Engineer: How does a binder grip a site where aromatic rings sit among serines, charged side chains and exposed loop backbone? It has to cover the greasy parts while replacing the hydrogen bonds that polar groups make with water. Our target is a DUF4325 domain-containing protein from Gammaproteobacteria, possibly just one domain of it, and the binder is a 78-residue minibinder.

The target sequence is MVIGPEITGDAKMIEVRVGEFSRSPFGRKLEDGKFSGERFRKEKIAPSLRKGEKVWVYLDDVVPGYEYGSSFLHEAFGGLVLYEGFTEQELKARLKIVTEMKDVEQEIWEYIQAPAKYL

The starting binder is NKEKRKLKKKYKRILFRYKEEMKDIRKAKRRLRFLLSEGGGGGDEELEDLVKAYMSSINYAEEYERELRKLERKLERQ

A model of the two together, with the target as the first chain:
């Protein structure tokens, strides 16, 4: 990405709703399922971050009773550091997790903070 | 010694991945039971994707179990 939008005080904010990707996403890698964490990362999060945009990810529009898989979260968000080249600092500035599920939000940030810990 | 520390570190990493898959298997099983009961609402495509992810998690867990046993043997020889 270029030096970003020195236009920077005005970086675009992009909303990403998990429920528009899948109402019940499962799986870590593309070969595991159609709506995997790898696909979510590559298609819905990383491109906007590479453009220098802010990304707000909404988690709450999934089906009732659905539980986010740990491998999905690790691949989708920890993968931003492991595979897409972003830093934790960069993500703290430009990635926001919007959810009532604070335990899921905490898990996401734990993966971002130490994604290689158990790799 | 240095080699033993590397093996223990790898063991902890694989054990963590194994535990992740086991949690995902439990969650997928709960969701499958719901979808296959009278209360299911997911439609055929969602059910198919969930079954695929469930089976994949089982396969990963079995692979990790085999790797853990291999590492245990190596650690016993250190």
């Amino acid at each position: 990405m270029v030096i970003g939008p020195e236009i920077t005080g005005d970086a675009k904010m992009i909303e990403v709703r998990v429920g528009e990707f899948s109402r019940s996403p499962f799986g870590r890698k593309l070969e595991d399922g159609k709506f995997s964490g790898e696909r979510f990362r590559k298609e819905k999060i990383a491109p906007s971050l590479r453009k220098g945009e802010k990304v707000w990810v909404y988690l709450d529009d999934v089906v009732p009773g659905y539980e986010y898989g740990s491998s999905f979260l690790h691949e989708a968000f920890g993968g931003l550091v492991l595979y897409e080249g972003f830093t934790e600092q960069e993500l703290k500035a430009r990635l926001k997790i919007v959810t009532e599920m604070k335990d899921v939000e905490q898990e996401i940030w734990e993966y971002i903070q130490a994604p290689a810990k158990y790799l | 010694n240095k080699e033993k520390r590397k093996l223990k570190k790898k063991y902890k990493r694989i054990l963590f991945r194994y535990k992740e898959e086991m949690k995902d298997i439990r969650k997928a099983k709960r969701r499958l039971r719901f979808l296959l009961s009278e209360g299911g609402g997911g439609g055929d495509e969602e059910l198919e994707d969930l079954v695929k992810a469930y089976m994949s998690s089982i396969n990963y867990a079995e692979e990790y179990e085999r790797e853990l046993r291999k590492l245990e043997r190596k650690l016993e020889r250190q």

Analyst: The structures and binding outcomes here are all computed, with no measurements behind them. In the starting model, the binder's first helix runs past target Y118, S71, E67 and V63. Its second helix meets target S24 and the stretch from D32 to F35. Both helices touch target F26.

Engineer: Does D49S, in the binder's second helix, favour or disfavour binding?

Analyst: It is predicted to favour binding strongly. D49 rests against target K34 and F35. Serine keeps those contacts, adds target G33 and hydrogen-bonds to the backbone of K34 and F35. A small, neutral hydroxyl probably fits this loop better than a carboxylate. Elsewhere, binder K27 gains target F26 and binder R31 gains target S24, while binder R13 leaves the target's C-terminus. D49S is carried forward, and each step builds on, and is compared with, the best design so far.

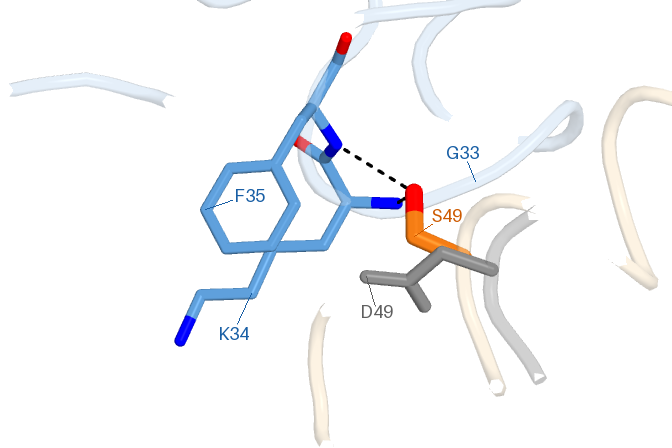
D49S, with the old side chain in gray, the new one in orange and target G33, K34 and F35 in blue. Each close-up shows one of several predicted models, with close polar atoms joined by dashes; some don't hold up in repeat predictions, and the text doesn't count them.

Engineer: What's E46A, a turn earlier in that helix, likely to do?

Analyst: Likely diminish binding sharply. E46 hydrogen-bonds to target S22 and lies against target F35. Alanine makes no lasting contact, presumably because it lacks both the reach and the polar tip. The neighbouring binder E45 also loses target F35.

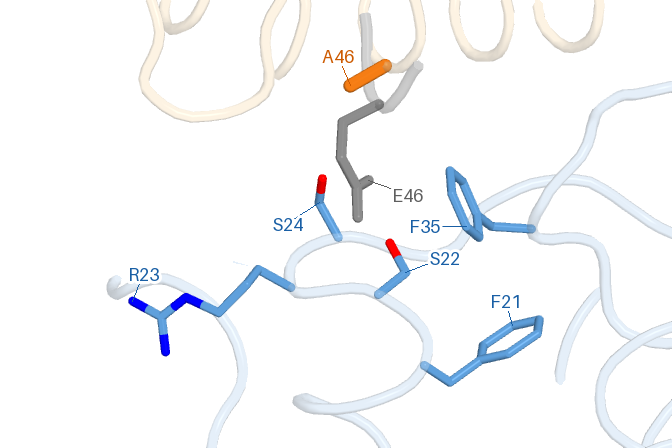
E46A beside target S22, R23, S24 and F35.

Engineer: Is the A53L variant expected to keep, gain or lose binding?

Analyst: It is expected to lose a great deal. A53, in the second helix, touches target F26 and shares a backbone-to-backbone hydrogen bond with target D32. With leucine, the binder cannot be placed reliably. My inference is that such a close approach leaves no room for a larger side chain.

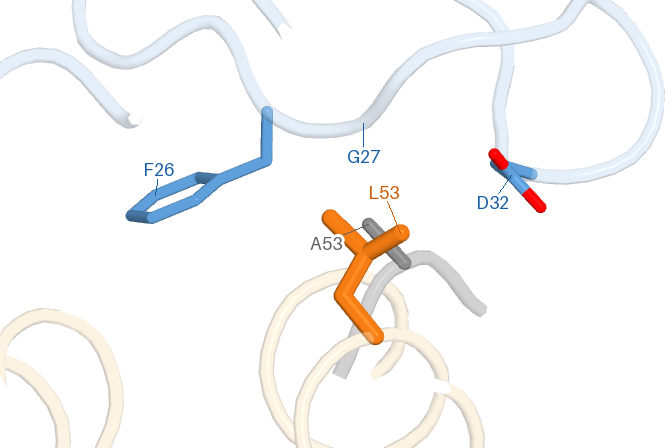
A53L with target F26, G27 and D32.

Engineer: Comment on whether L50R, in the same helix, favours binding.

Analyst: The prediction is that it strongly disfavours it. L50 makes a hydrophobic contact with target F26. The arginine variant has no dependable bound arrangement to inspect, but burying a charge where leucine covers that ring is plausibly costly.

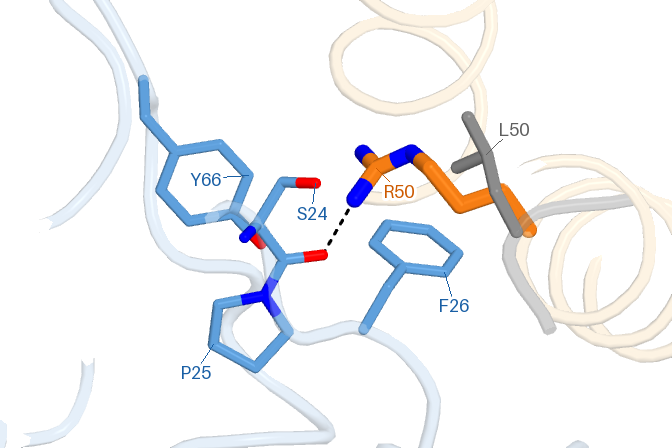
L50R among target S24, P25, F26 and Y66.

Engineer: What's E21K, in the first helix, likely to do?

Analyst: Likely weaken binding greatly. E21 only grazes target S71, yet lysine leaves the binder's placement uncertain. That faint contact doesn't explain so large a loss. Target R28 is nearby, so reversing the charge may introduce repulsion.

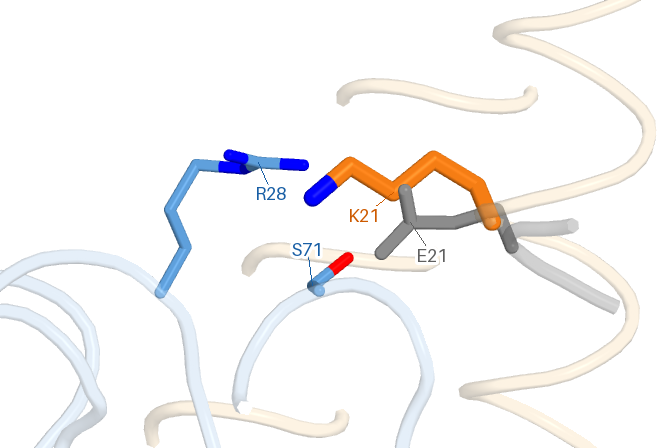
E21K near target R28 and S71.

Engineer: Should D24E keep, gain or lose binding?

Analyst: It is predicted to lose heavily. From the first helix, D24 nestles against target G69 and S70, hydrogen-bonding to the backbone of S70 and S71 and to the S71 side chain. This resembles a carboxylate capping the start of a target helix. Glutamate keeps the charge but gives no trustworthy complex, which suggests its extra methylene overshoots the site.

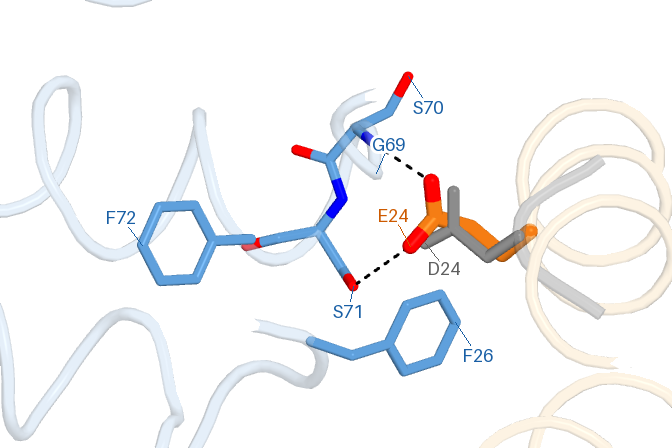
D24E with target F26, G69, S70, S71 and F72.

Engineer: Does E46L favour or disfavour binding?

Analyst: It disfavours it markedly in the model, and the binder finds no well-defined position. Leucine could in principle cover target F35, but it cannot replace the glutamate's hydrogen bond to target S22. Hydrophobic bulk alone seems insufficient.

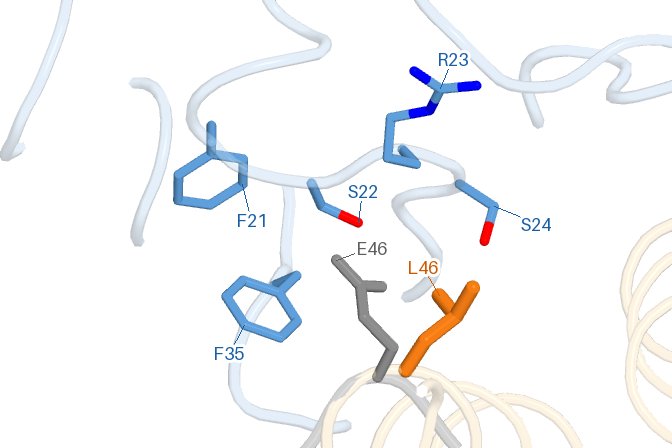
E46L laid onto the earlier design's pose, with target S22, R23, S24 and F35.

Engineer: What's S49E likely to do to binding?

Analyst: Likely diminish it greatly. Glutamate still touches target K34 and F35 and bonds to the K34 backbone, but it loses serine's hydrogen bond to the F35 backbone and its contact with target G33. Binder R31 also lets go of target S24 and F26. Both acids fare far worse than serine here, so this loop appears to prefer a small, uncharged partner.

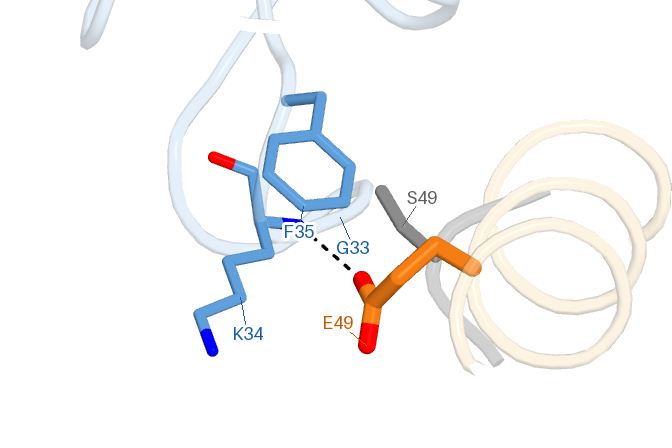
S49E against target G33, K34 and F35.

Engineer: Is E46Y expected to keep, gain or lose binding?

Analyst: Expect a large loss. Tyrosine reaches both target S22 and F35, but without the glutamate's hydrogen bond to S22, and binder R31 loses its bond to target S24. Touching the same residues apparently cannot make up for the missing carboxylate.

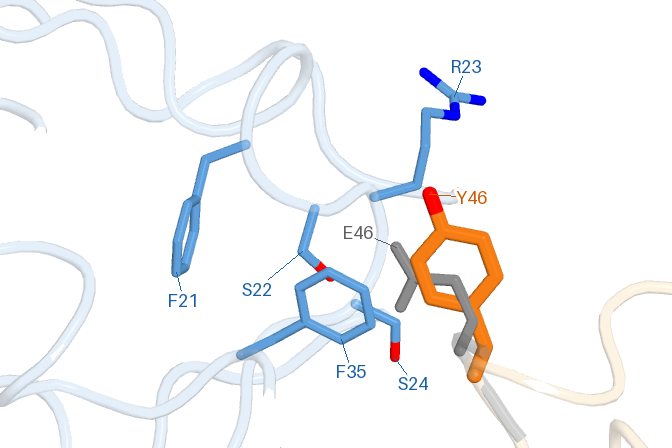
E46Y beside target S22, R23, S24 and F35.

Engineer: Comment on whether E46I favours or disfavours binding.

Analyst: It is computed to disfavour binding strongly, leaving no reliable docked structure. Like alanine, leucine and tyrosine, isoleucine removes both the negative charge and the group that bonds to target S22. These substitutions cannot tell us which matters more. The best design so far still carries only D49S.

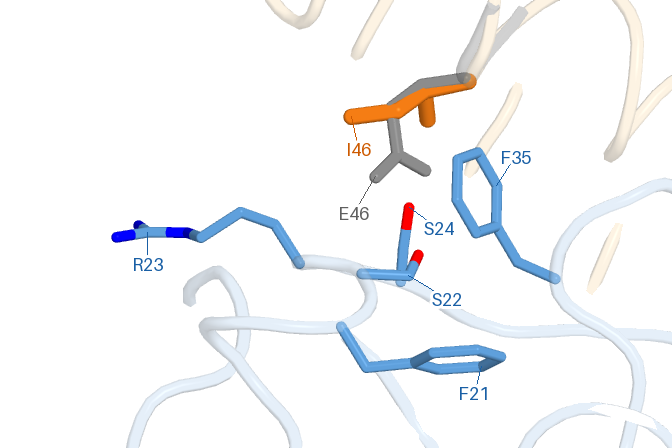
E46I laid onto the earlier design's pose, near target S22, R23, S24 and F35.

Engineer: What's R31Y, in the first helix, likely to do?

Analyst: Likely diminish binding. R31 hydrogen-bonds to target S24 and lies along target F26 and V63. Tyrosine still touches S24 and V63 and adds target Y66, but gives up the hydrogen bond and F26. The new aromatic contact seems not to repay those losses.

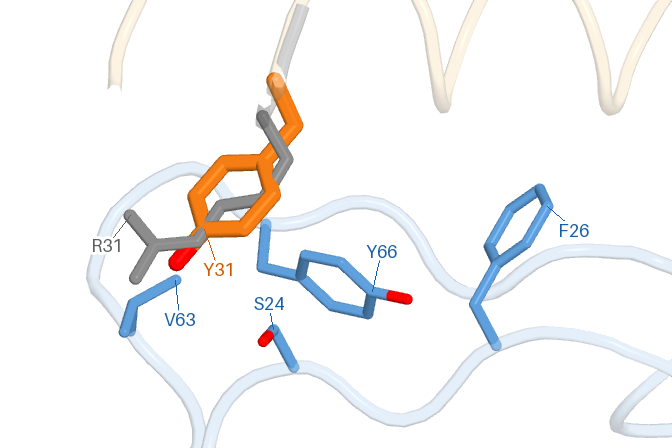
R31Y among target S24, F26, V63 and Y66.

Engineer: Would R31K keep, gain or lose binding?

Analyst: It is likely to lose a lot. Lysine touches target S24 and Y66, but lacks arginine's hydrogen bond to S24 and its contacts with target F26 and V63. As with tyrosine, binder K27 also loses target F26. I infer that arginine's reach and flat, hydrogen-bonding guanidinium matter beyond its charge.

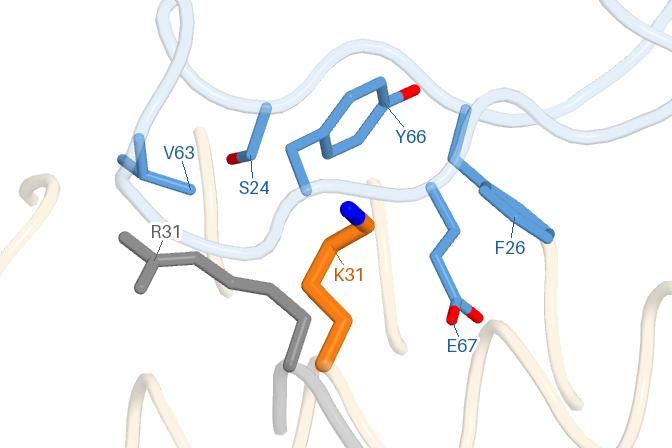
R31K with target S24, F26, V63, Y66 and E67.

Engineer: Does E21R favour or disfavour binding?

Analyst: It is predicted to disfavour it severely. In place of glutamate's light touch on target S71, there is no credible bound arrangement. Lysine and arginine behave alike, which fits repulsion from target R28, though no modelled contact demonstrates it.

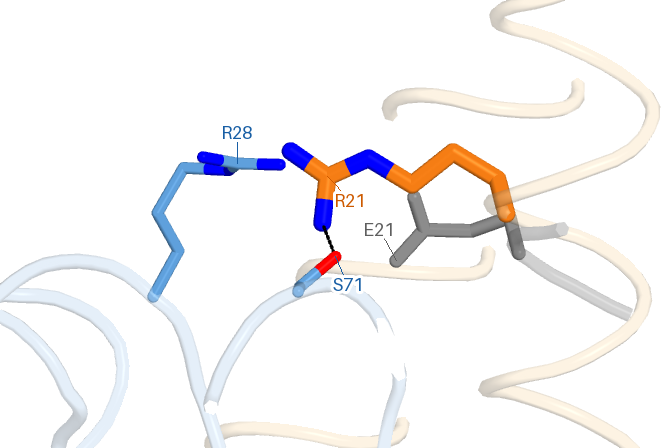
E21R near target R28 and S71.

Engineer: What's R26I, in the first helix, likely to do?

Analyst: Likely nothing much. Binder R26 forms a salt bridge with target E67, while isoleucine has no persistent partner. The bridge may be worth little if exposed to water, or a new hydrogen bond from binder R17 to the backbone of target Y118 may offset its loss. The substitution is not kept.

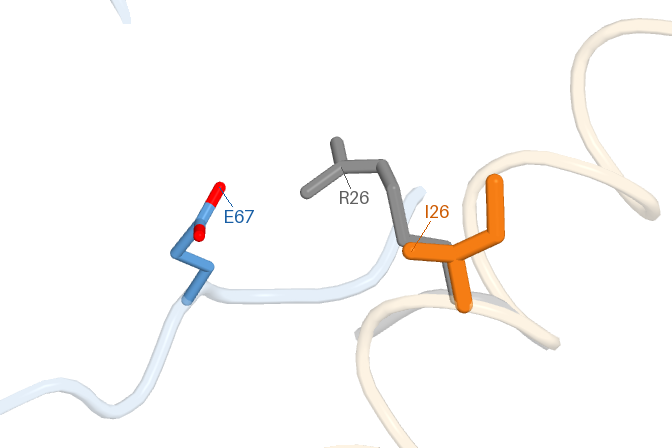
R26I beside target E67.

Engineer: Is F34R, further along that helix, expected to keep, gain or lose binding?

Analyst: It is expected to gain binding. Binder F34 has no stable contact with the target, whereas arginine hydrogen-bonds to the backbone of target P64. A long hydrogen-bond donor plausibly suits that loop's carbonyl, to which phenylalanine offers little. F34R joins D49S in the best design so far.

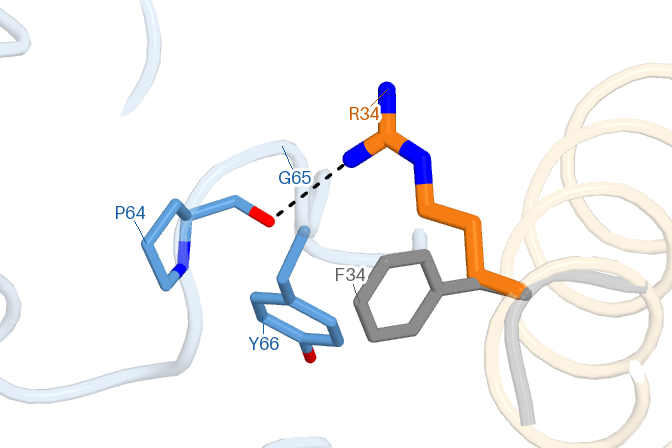
F34R with target P64, G65 and Y66.

Engineer: Does K10R favour or disfavour binding?

Analyst: It does neither appreciably, by the prediction. This position lies early in the binder's first helix, where neither lysine nor arginine holds a contact with the target, and the charge is unchanged. K10 stays.

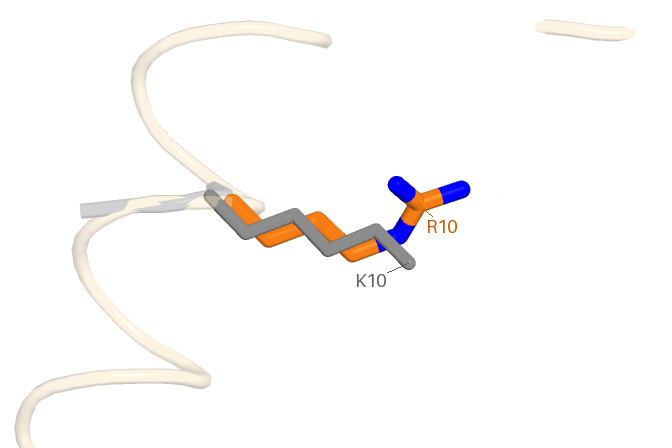
K10R, with no target residue close enough to be drawn.

Engineer: Which design is best overall?

Analyst: D49S/F34R, which has a confidently modelled interface and is predicted to bind far better than the start.

Its sequence is NKEKRKLKKKYKRILFRYKEEMKDIRKAKRRLRRLLSEGGGGGDEELESLVKAYMSSINYAEEYERELRKLERKLERQ

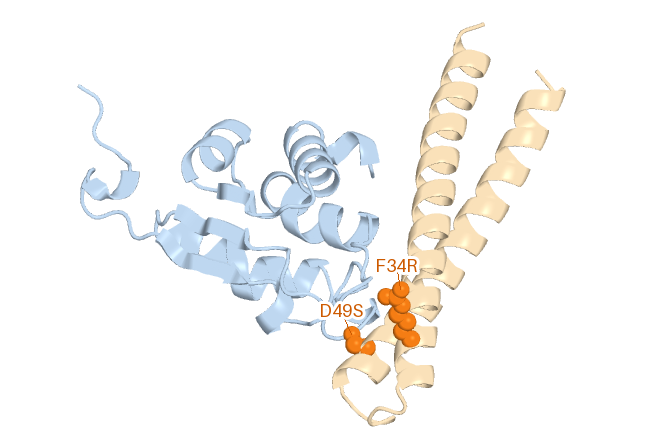
The whole final complex, with the target in pale blue, the binder in pale orange and the side chains changed by D49S/F34R as orange spheres.

Engineer: So what does this target want from a binder?

Analyst: The predictions favour a close fit around target F26, ringed by well-placed hydrogen bonds. Binder A28, L50 and A53 cover that ring, helped by K27 and R31. The results argue for a hydrophobic side chain at binder position 50 and a small one at 53.

Around that centre, they favour a short acid at binder 24 for target S70 and S71, glutamate at 46 for target S22, and arginine at 31 for target S24. Glutamate is also preferred at binder 21, where it bonds to target S71 in the final model. Both improvements add hydrogen bonds to target loop backbone: a small serine at binder 49 for target K34 and F35, and a long arginine at binder 34 for target P64.

On the binder, the predictions advise against positive charge at 21 or 50, bulk at 53, acids at 49, hydrophobic replacements at 46 and tyrosine at 31. The substitutions tried at 10 and 26 matter little. Where hydrogen bonds are closely fitted, even D24E and R31K sharply reduce predicted binding, so match the side chain's length and shape as well as its charge.